# Side-chain changes in a minibinder against cyclic pyranopterin monophosphate synthase

The target is cyclic pyranopterin monophosphate synthase from Armatimonadota.

Target sequence: MARLSHADSEGNPQMVDVSQKPATTRRAIAEAFVRLTDEHLKAMDSLPKGDALAVAKIAGISAAKKTYDLIPLCHPLPLTFVGVEIERTEGGLKITGEAKTDAPTGVEVEALMAVTVAALTIYDMVKAIGQEITIEGVRLVEKTGGKSDWKRNP

Starting binder sequence: GDDDLDDFIEDFMERFFEYVDENDDEEYDDGEEIESVKLTADMTNDEVIQLMIDLLSNYVFNN

This is the structural model for those sequences.
């Protein structure tokens, strides 16, 4: 839909100036950590490489897309990118989620949803082993293009 | 995943979206950091889902 600003000095309609909340490239990065025992990690290594992590990545990406469709009051532009990466760390898995769009609203919740659902997927797939699992460190790492940019210190 | 995995994630997503829909007059804003949450294996699926909904909803609605 065409935007209208107020009329010029001659009363002609003008497009609405949205520079106060511009449609910029909005980007957010979130992370989560899944603490797993050696038994959980061995079980994951016994699966075909990437199957469990691929399931978790797909679930996280799908969740971010669904969240974007339902929560941000975005005009018609879709997410331009959603990605989930999962790295093995000491004692578990680090999940990083990223979302981008060209819109006047941010994508922080989408990035957080991506890592949350990926973590929950891992939790559900390995909880039957019966050892303790902890999901922690669910947090935003970086956002750009909104009211203020910021990045979490390492 | 198996049928149990799909059901768990779908239940989480449905309950989260229902919560957001029931509170759709709240403003969304750029947020501060979300605090960490600890979920343990002895929690029920309902407990885990509710804690994650609370975490994300607090970010969405309190910023």
């Amino acid at each position: 839909m065409a935007r209208l600003s107020h009329a010029d000095s001659e009363g002609n309609p003008q497009m609405v100036d949205v520079s106060q909340k511009p449609a910029t490239t909005r980007r957010a990065i979130a992370e989560a950590f899944v603490r797993l025992t050696d038994e959980h990690l061995k079980a994951m290594d016994s699966l075909p490489k990437g199957d469990a992590l691929a399931v978790a990545k797909i679930a996280g990406i799908s969740a971010a897309k669904k969240t974007y469709d339902l929560i941000p009051l975005c005009h018609p532009l879709p997410l331009t990118f959603v990605g989930v990466e999962i790295e093995r760390t000491e004692g578990g898995l680090k999940i990083t989620g990223e979302a981008k769009t060209d819109a006047p609203t941010g994508v922080e919740v989408e990035a957080l949803m991506a890592v949350t659902v990926a973590a929950l997927t891992i939790y559900d797939m390995v909880k039957a082993i019966g050892q303790e699992i902890t999901i922690e460190g669910v947090r935003l790492v970086e956002k750009t293009g909104g009211k203020s940019d910021w990045k979490r210190n390492p | 995943g198996d049928d149990d995995l799909d059901d768990f994630i779908e239940d989480f997503m449905e309950r989260f979206f229902e919560y957001v829909d029931e509170n759709d007059d709240e403003e969304y804003d750029d947020g501060e950091e979300i605090e960490s949450v600890k979920l343990t294996a002895d929690m029920t699926n309902d407990e885990v889902i509710q804690l994650m909904i609370d975490l994300l909803s607090n970010y969405v609605f309190n910023n």

All structures and effects on binding described here are inferred by computation, and none is measured.

1. The first variant carries K38T in the binder's strand, where K38 only grazes target E132 and T134. Set against the starting design, it is predicted to be a stronger binder, and it becomes the incumbent, the best design so far and the base for further changes. T38 rests against target E132 and hydrogen-bonds to T134, while binder D21 gains contact with target P72. Threonine probably helps because it suits a strand and holds a hydroxyl close to the neighbouring target strand.

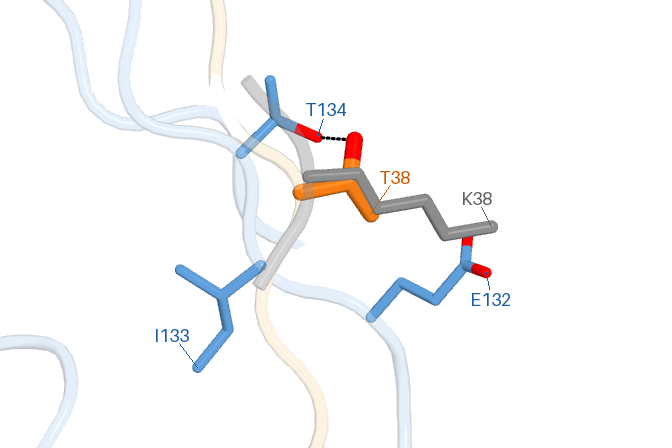
K38T beside target E132, I133 and T134, with the old binder laid onto the new pose, the old side chain gray, the new one orange and target residues blue. These views use one predicted model apiece and draw its polar contacts as dashes; the discussion ignores those that don't recur across predictions.

2. The next variant pairs M13K with E32I. In the binder's first helix, M13 lies against target A63, L70 and V117; loop residue E32 has no lasting contact. The pair seems unfavorable to predicted binding, and the incumbent stays. The pose shifts: K13 meets target K66 and L70, I32 brushes target R152, and binder E33 forms a salt bridge with target R139. Binder F12, however, loses target T116, V117 and L120, which suggests that a charge at position 13 unsettles the hydrophobic interface.

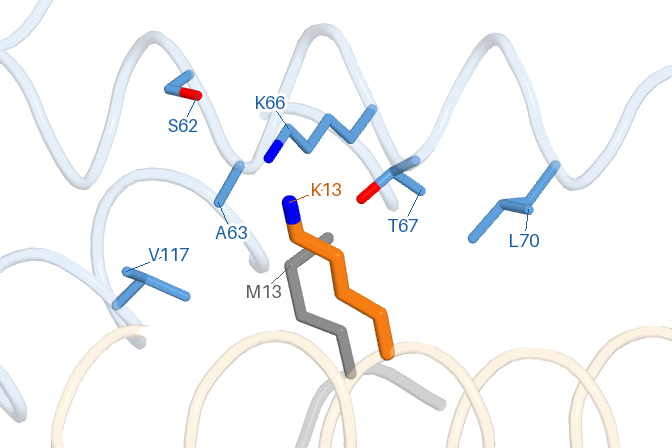
M13K among target A63, K66, L70 and V117.

3. M43Q alters a binder loop residue that lightly touches target Y123. With this change, the binder's modelled hold on the target is essentially unchanged, so M43 is retained. Q43 finds no stable partner, although binder T40 gains contact with target E132. The methionine's marginal contact apparently contributes little.

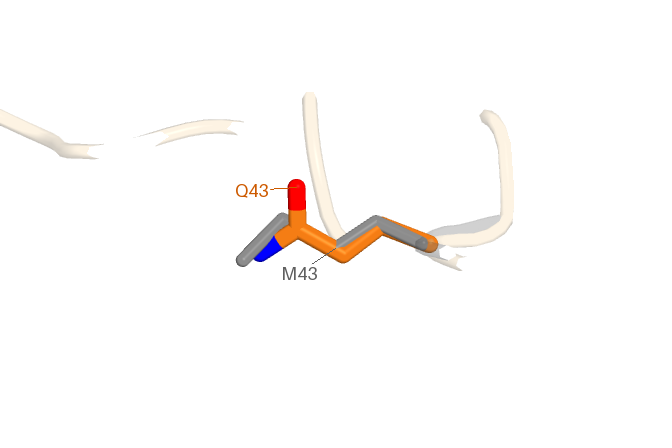
M43Q, with no target residue near enough to be drawn.

4. F17M changes a first-helix residue that sits against target T67, L70, I71, V109 and M113. In terms of computed binding, it is an improvement over the incumbent and is carried forward. M17 keeps the same partners, while binder V20 gains target V109 and binder M52 gains target T116. A flexible hydrophobic chain may fit this patch better than a rigid ring, letting both binder helices settle.

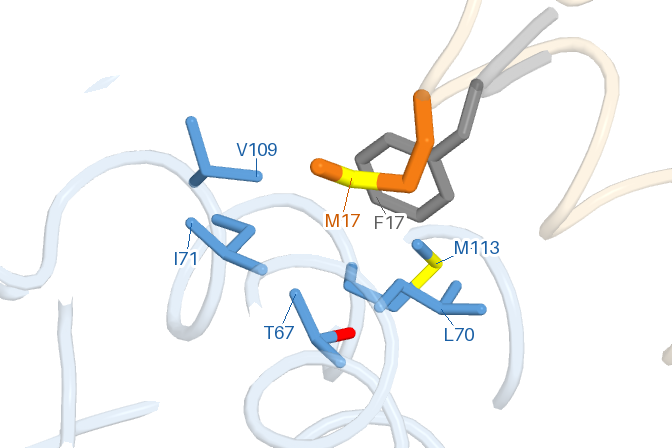
F17M amid target T67, L70, I71, V109 and M113.

5. V37L and Y59L are made together. Binder V37 shares a backbone hydrogen bond with target I135, and Y59, in the binder's second helix, leans on target R139. The variant should, by prediction, bind less tightly than the incumbent, and it is set aside. L37 preserves the backbone bond, and L59 contacts target V138 instead of R139. Binder Y28 gains target L140, while binder M17 loses target V109. Leucine's lower strand preference or its fit at position 59 could be responsible.

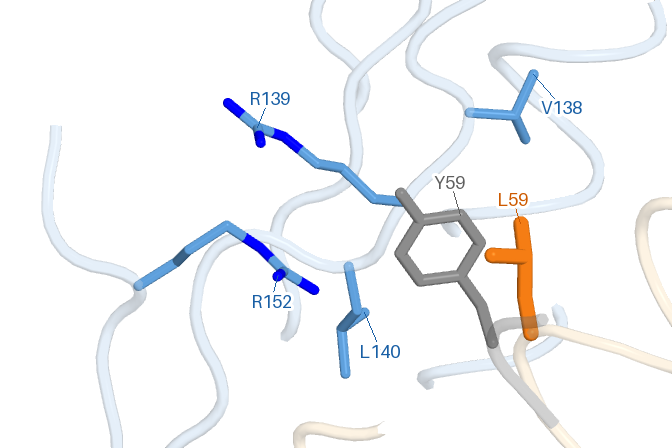
Y59L near target V138, R139, L140 and R152.

6. L5M and F8Y lie early in the first helix, where L5 contacts target D124 and F8 contacts target L120. When the binder is modified through this pair, its predicted affinity falls sharply, and neither change is kept. M5 reaches target T121 and D124, but Y8 only skims target L120 and Y123, and binder M52 loses target T116. The added hydroxyl may be poorly accommodated against a nonpolar surface, though its effect cannot be separated from that of L5M.

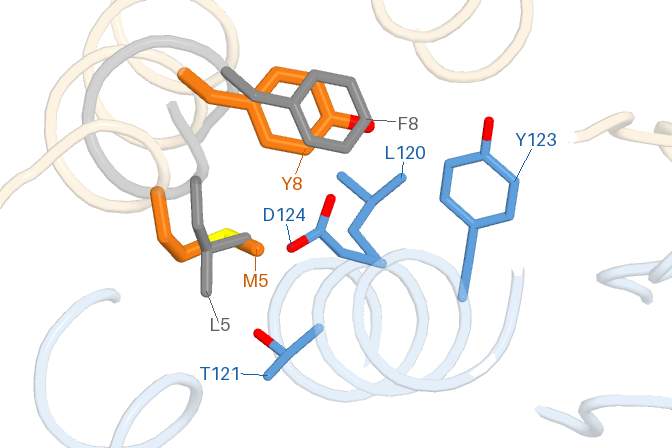
L5M and F8Y alongside target L120, T121, Y123 and D124.

7. This variant combines F16I and L39F. First-helix F16 covers target V109 and M113; strand residue L39 contacts target Y123 and I135 and pairs its backbone with I133. Set against the incumbent, the variant is a far weaker binder in the prediction and is dropped. F39 keeps the leucine's contacts, but I16 retains only target M113. Binder M17 loses target V109 and M113, and binder T40 loses its backbone hydrogen bond to target Y123. These losses plausibly outweigh new contacts from binder A41 and N45 to target G130 and K127, respectively.

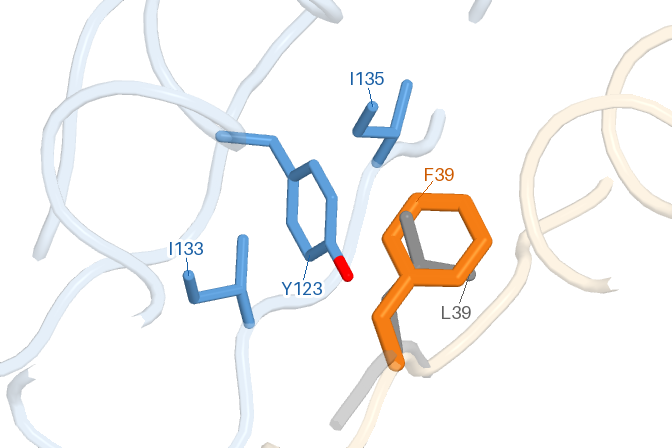
L39F beside target Y123, I133 and I135.

8. I9V and F12I both shrink first-helix side chains. I9 touches target V117, and F12 spans target M113, T116, V117 and L120. Placed in the incumbent, the pair appears strongly unfavorable to modelled binding and is not adopted. The variant cannot be placed reliably on the target, so its contacts are unknown. Removing hydrophobic bulk from the middle of the interface is a likely cause.

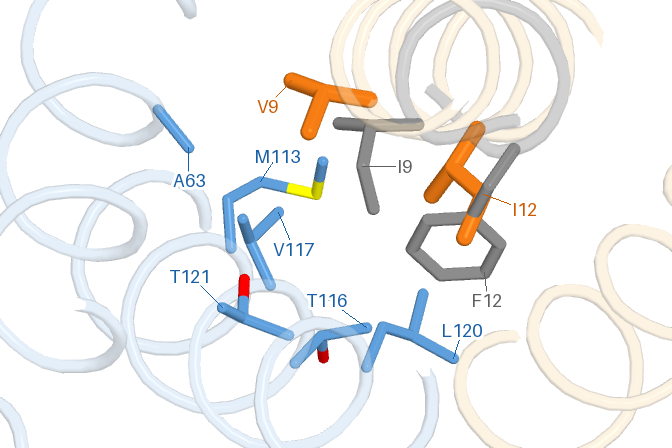
I9V and F12I with target M113, T116, V117 and L120.

9. D21N is combined with Y59A. In the incumbent, first-helix D21 has no persistent contact, and Y59 lies against target R139. With these changes, the binder's predicted hold tightens, and both enter the incumbent. N21 remains unengaged, whereas A59 nestles against target L112 and V138. Binder L56 gains target L112 and M113, and binder F8 gains target D124, although binder F12 loses target M113 and binder M17 loses target T67 and V109. Alanine may let the second helix approach more closely, but a contribution from D21N cannot be excluded.

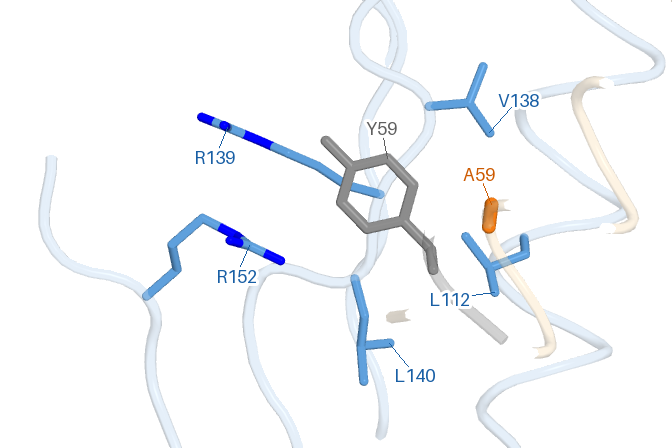
Y59A near target L112, V138 and R139.

10. I9Y and L56V alter one residue in each helix. I9 contacts target V117, and L56 rests on target L112, M113 and T116. In terms of predicted binding, the pair is a large step backward, and the incumbent stands. Y9 touches and hydrogen-bonds to target T121, but binder L5 loses that residue and binder F8 loses target D124. V56 reaches only target T116. The tyrosine may displace its neighbours while the shorter valine leaves hydrophobic surface uncovered.

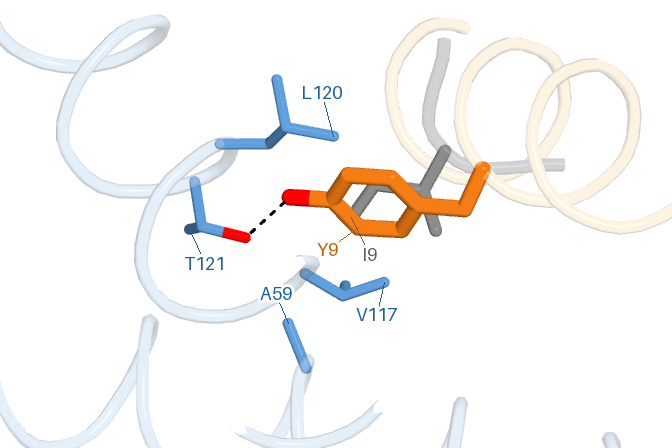
I9Y beside target V117, L120 and T121.

11. M17Q and L39K are introduced together. M17 now contacts target L70, while L39 lies on target Y123 and shares a backbone hydrogen bond with I133. The variant is expected to bind far less tightly than the incumbent and is discarded. No dependable bound arrangement emerges. Burying a polar amide or a charge costs favorable interactions with water, which could explain the result at either site.

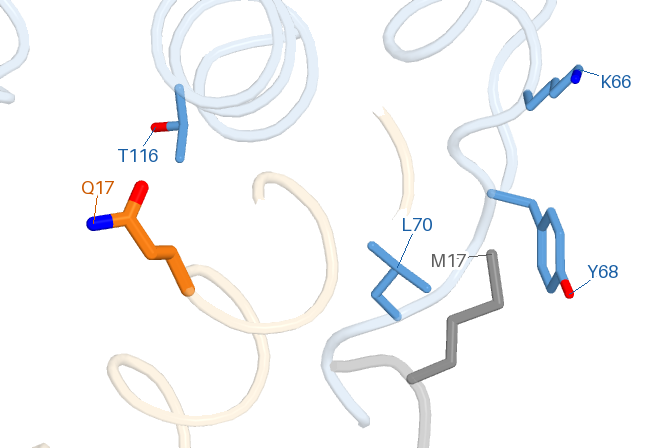
M17Q near target K66 and L70, with the variant laid onto the earlier design's pose.

12. D24A removes a charge from a binder loop position with no consistent target contact. The binder is modified through this change alone, and its computed affinity holds roughly steady, so D24 remains. A24 just brushes target L4 and S5, presumably too lightly to matter.

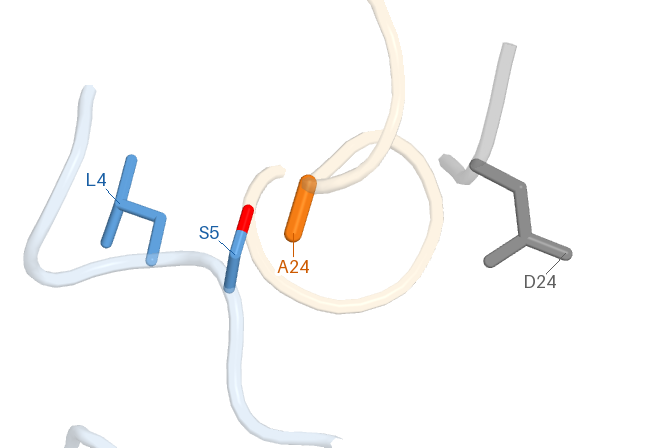
D24A near target L4 and S5, with the old binder laid onto the new pose.

13. L39M replaces the strand leucine that contacts target Y123 and bonds to the backbone of I133. Set against the incumbent, the variant is predicted to be an about equivalent binder, and L39 stays. M39 keeps both interactions and adds target I135. Binder F8, T40 and A41 gain target Y123, E132 and G130, respectively, but T40 loses its hydrogen bond to target Y123 and A41 leaves target K127. These exchanges may cancel, and the site seems to accept either aliphatic side chain.

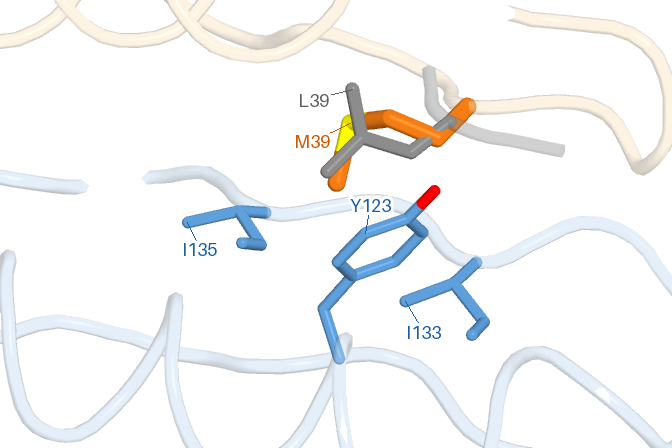
L39M beside target Y123, I133 and I135.

14. V20I enlarges a first-helix residue that has no stable target partner in the incumbent. The change seems inconsequential for predicted binding and is not carried forward. I20 reaches target L4, but this contact near the target's N-terminus is perhaps too peripheral to help.

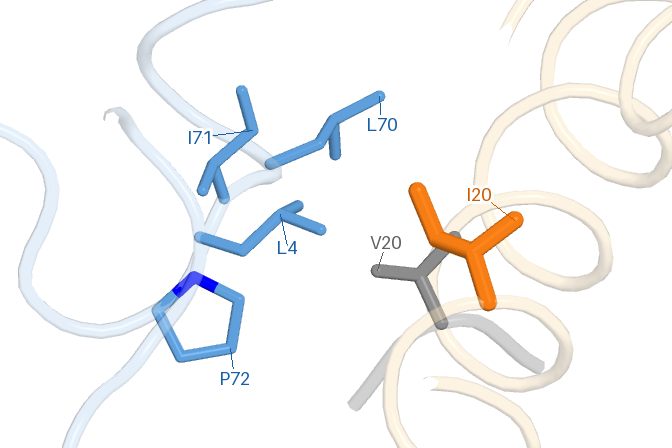
V20I among target L4, L70, I71 and P72.

15. E35L and A41K alter the loops flanking the binder's strand. E35 grazes target I135, E136 and G137, and A41 touches target K127. With this pair, the modelled hold on the target is about the same, and the incumbent is retained. L35 makes a backbone hydrogen bond with target G137, and K41 contacts target K127 and G130. Binder V60 gains target M1, while binder F8 loses target D124. A backbone bond needs no particular side chain, which may explain some of this tolerance.

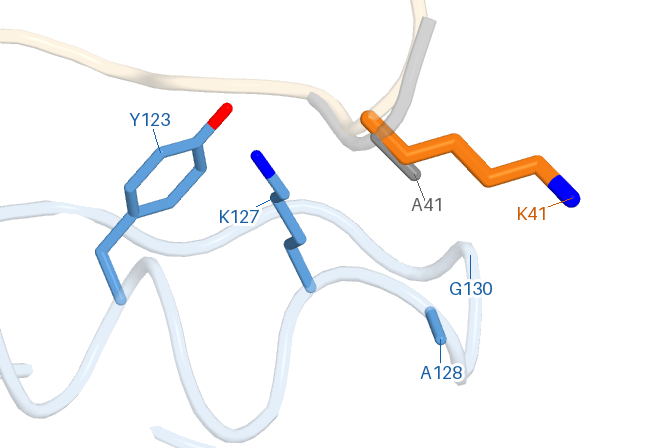
A41K near target Y123, K127 and G130.

16. D3Y accompanies F8L. D3, in the binder's opening loop, makes no sustained contact, while F8 lies against target L120 and D124. In terms of predicted binding, the pair improves on the incumbent, and both changes are kept. Y3 stays free of steady contacts, and L8 keeps the phenylalanine's partners. Binder M52 and V60 gain target T116 and V109, respectively. The smaller leucine may let the second helix seat better, although neither change is tested alone.

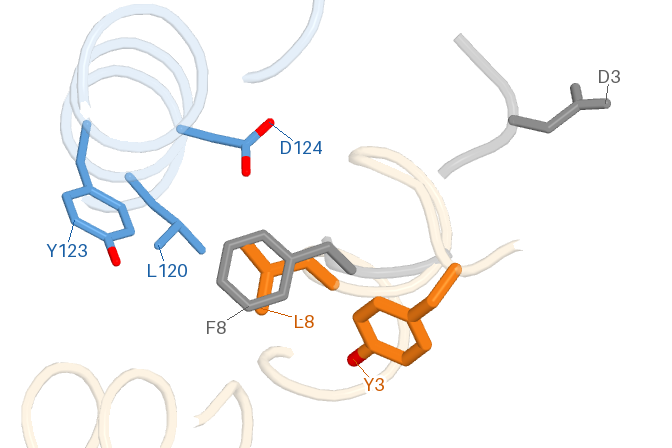
F8L and D3Y, shown with target L120, Y123 and D124.

17. S36A and A41G trim a strand residue that contacts target E136 and a loop residue that contacts target K127. The variant is expected to bind about as well as the incumbent, which remains in place. A36 still meets target E136, G41 only skims target Y123 and K127, and binder N63 gains a hydrogen bond to target R152. Neither the serine hydroxyl nor the alanine methyl appears essential.

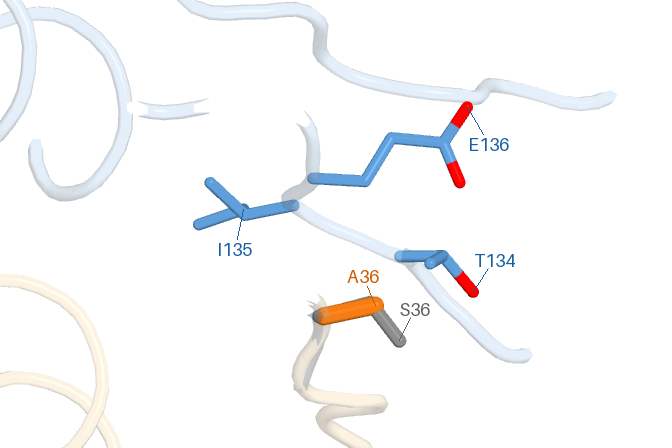
S36A alongside target T134, I135 and E136.

18. T38I is paired with A59V. T38 contacts target E132 and hydrogen-bonds to T134, while binder A59 sits against target L112 and V138. When the binder is modified through this pair, its predicted affinity falls, and the incumbent is kept. I38 retains target E132 but lacks the hydrogen bond, and V59 retains only target L112. Binder L56 loses target L112 and M113, and binder L8 loses target L120, although binder F16 and M17 gain contacts around target V109. The missing hydroxyl, the added bulk at position 59, or both could account for the loss.

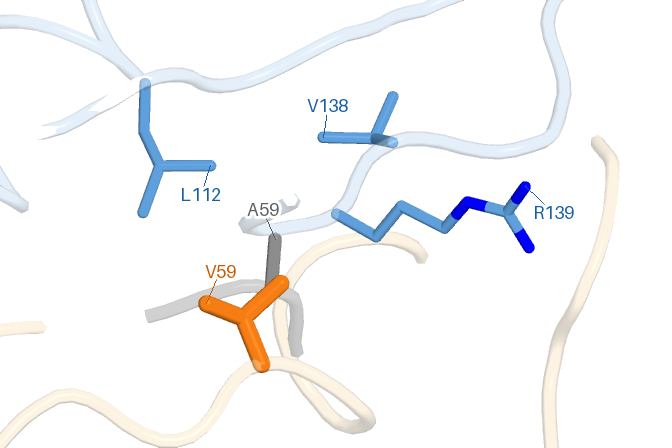
A59V near target L112, V138 and R139.

The best design overall is variant 16, which carries D3Y, F8L, F17M, D21N, K38T and Y59A. It is predicted to bind far better than the starting design, and its interface is modelled with confidence.

Final binder sequence: GDYDLDDLIEDFMERFMEYVNENDDEEYDDGEEIESVTLTADMTNDEVIQLMIDLLSNAVFNN

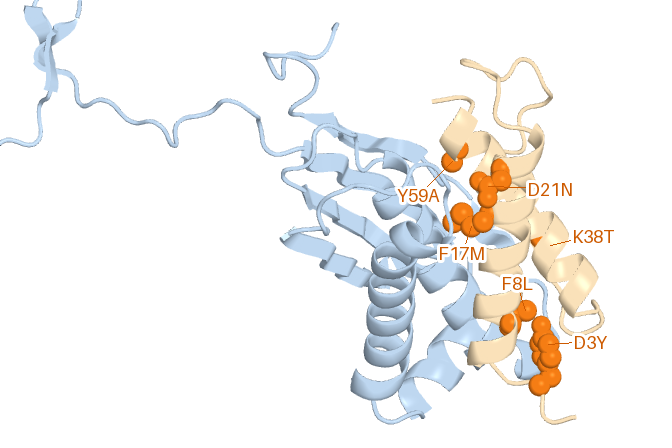
The whole final complex, with the target pale blue, the binder pale orange and the side chains that differ from the start as orange spheres.

The predictions favor a binder that covers the target's helical surface with hydrophobic side chains and pairs a strand with its strand edge. In the first helix, binder L5, L8, I9, F12, M13, F16 and M17 cover target residues from M113 to D124 and from A63 to I71. Methionine is preferred to phenylalanine at position 17. Paired changes point, less firmly, to leucine at 8, isoleucine at 9, methionine at 13 and phenylalanine at 12 and 16. In the second helix, binder V48, M52, L55, L56 and V60 extend the nonpolar face, and paired changes suggest keeping leucine at 56 and a small alanine at 59, opposite target L112 and V138.

In the strand, binder V37 and L39 bond to the backbone of target I135 and I133. The predictions favor threonine at 38, whose hydroxyl can reach target T134, and leucine or methionine at 39 against target Y123. They disfavor variants that put polar or charged groups at binder positions 13, 17 or 39, place tyrosine at 8 or 9, or shrink 12, 16 or 56, although each warning rests on paired changes. Changes confined to the binder's loops bring little predicted benefit, even when they add contacts.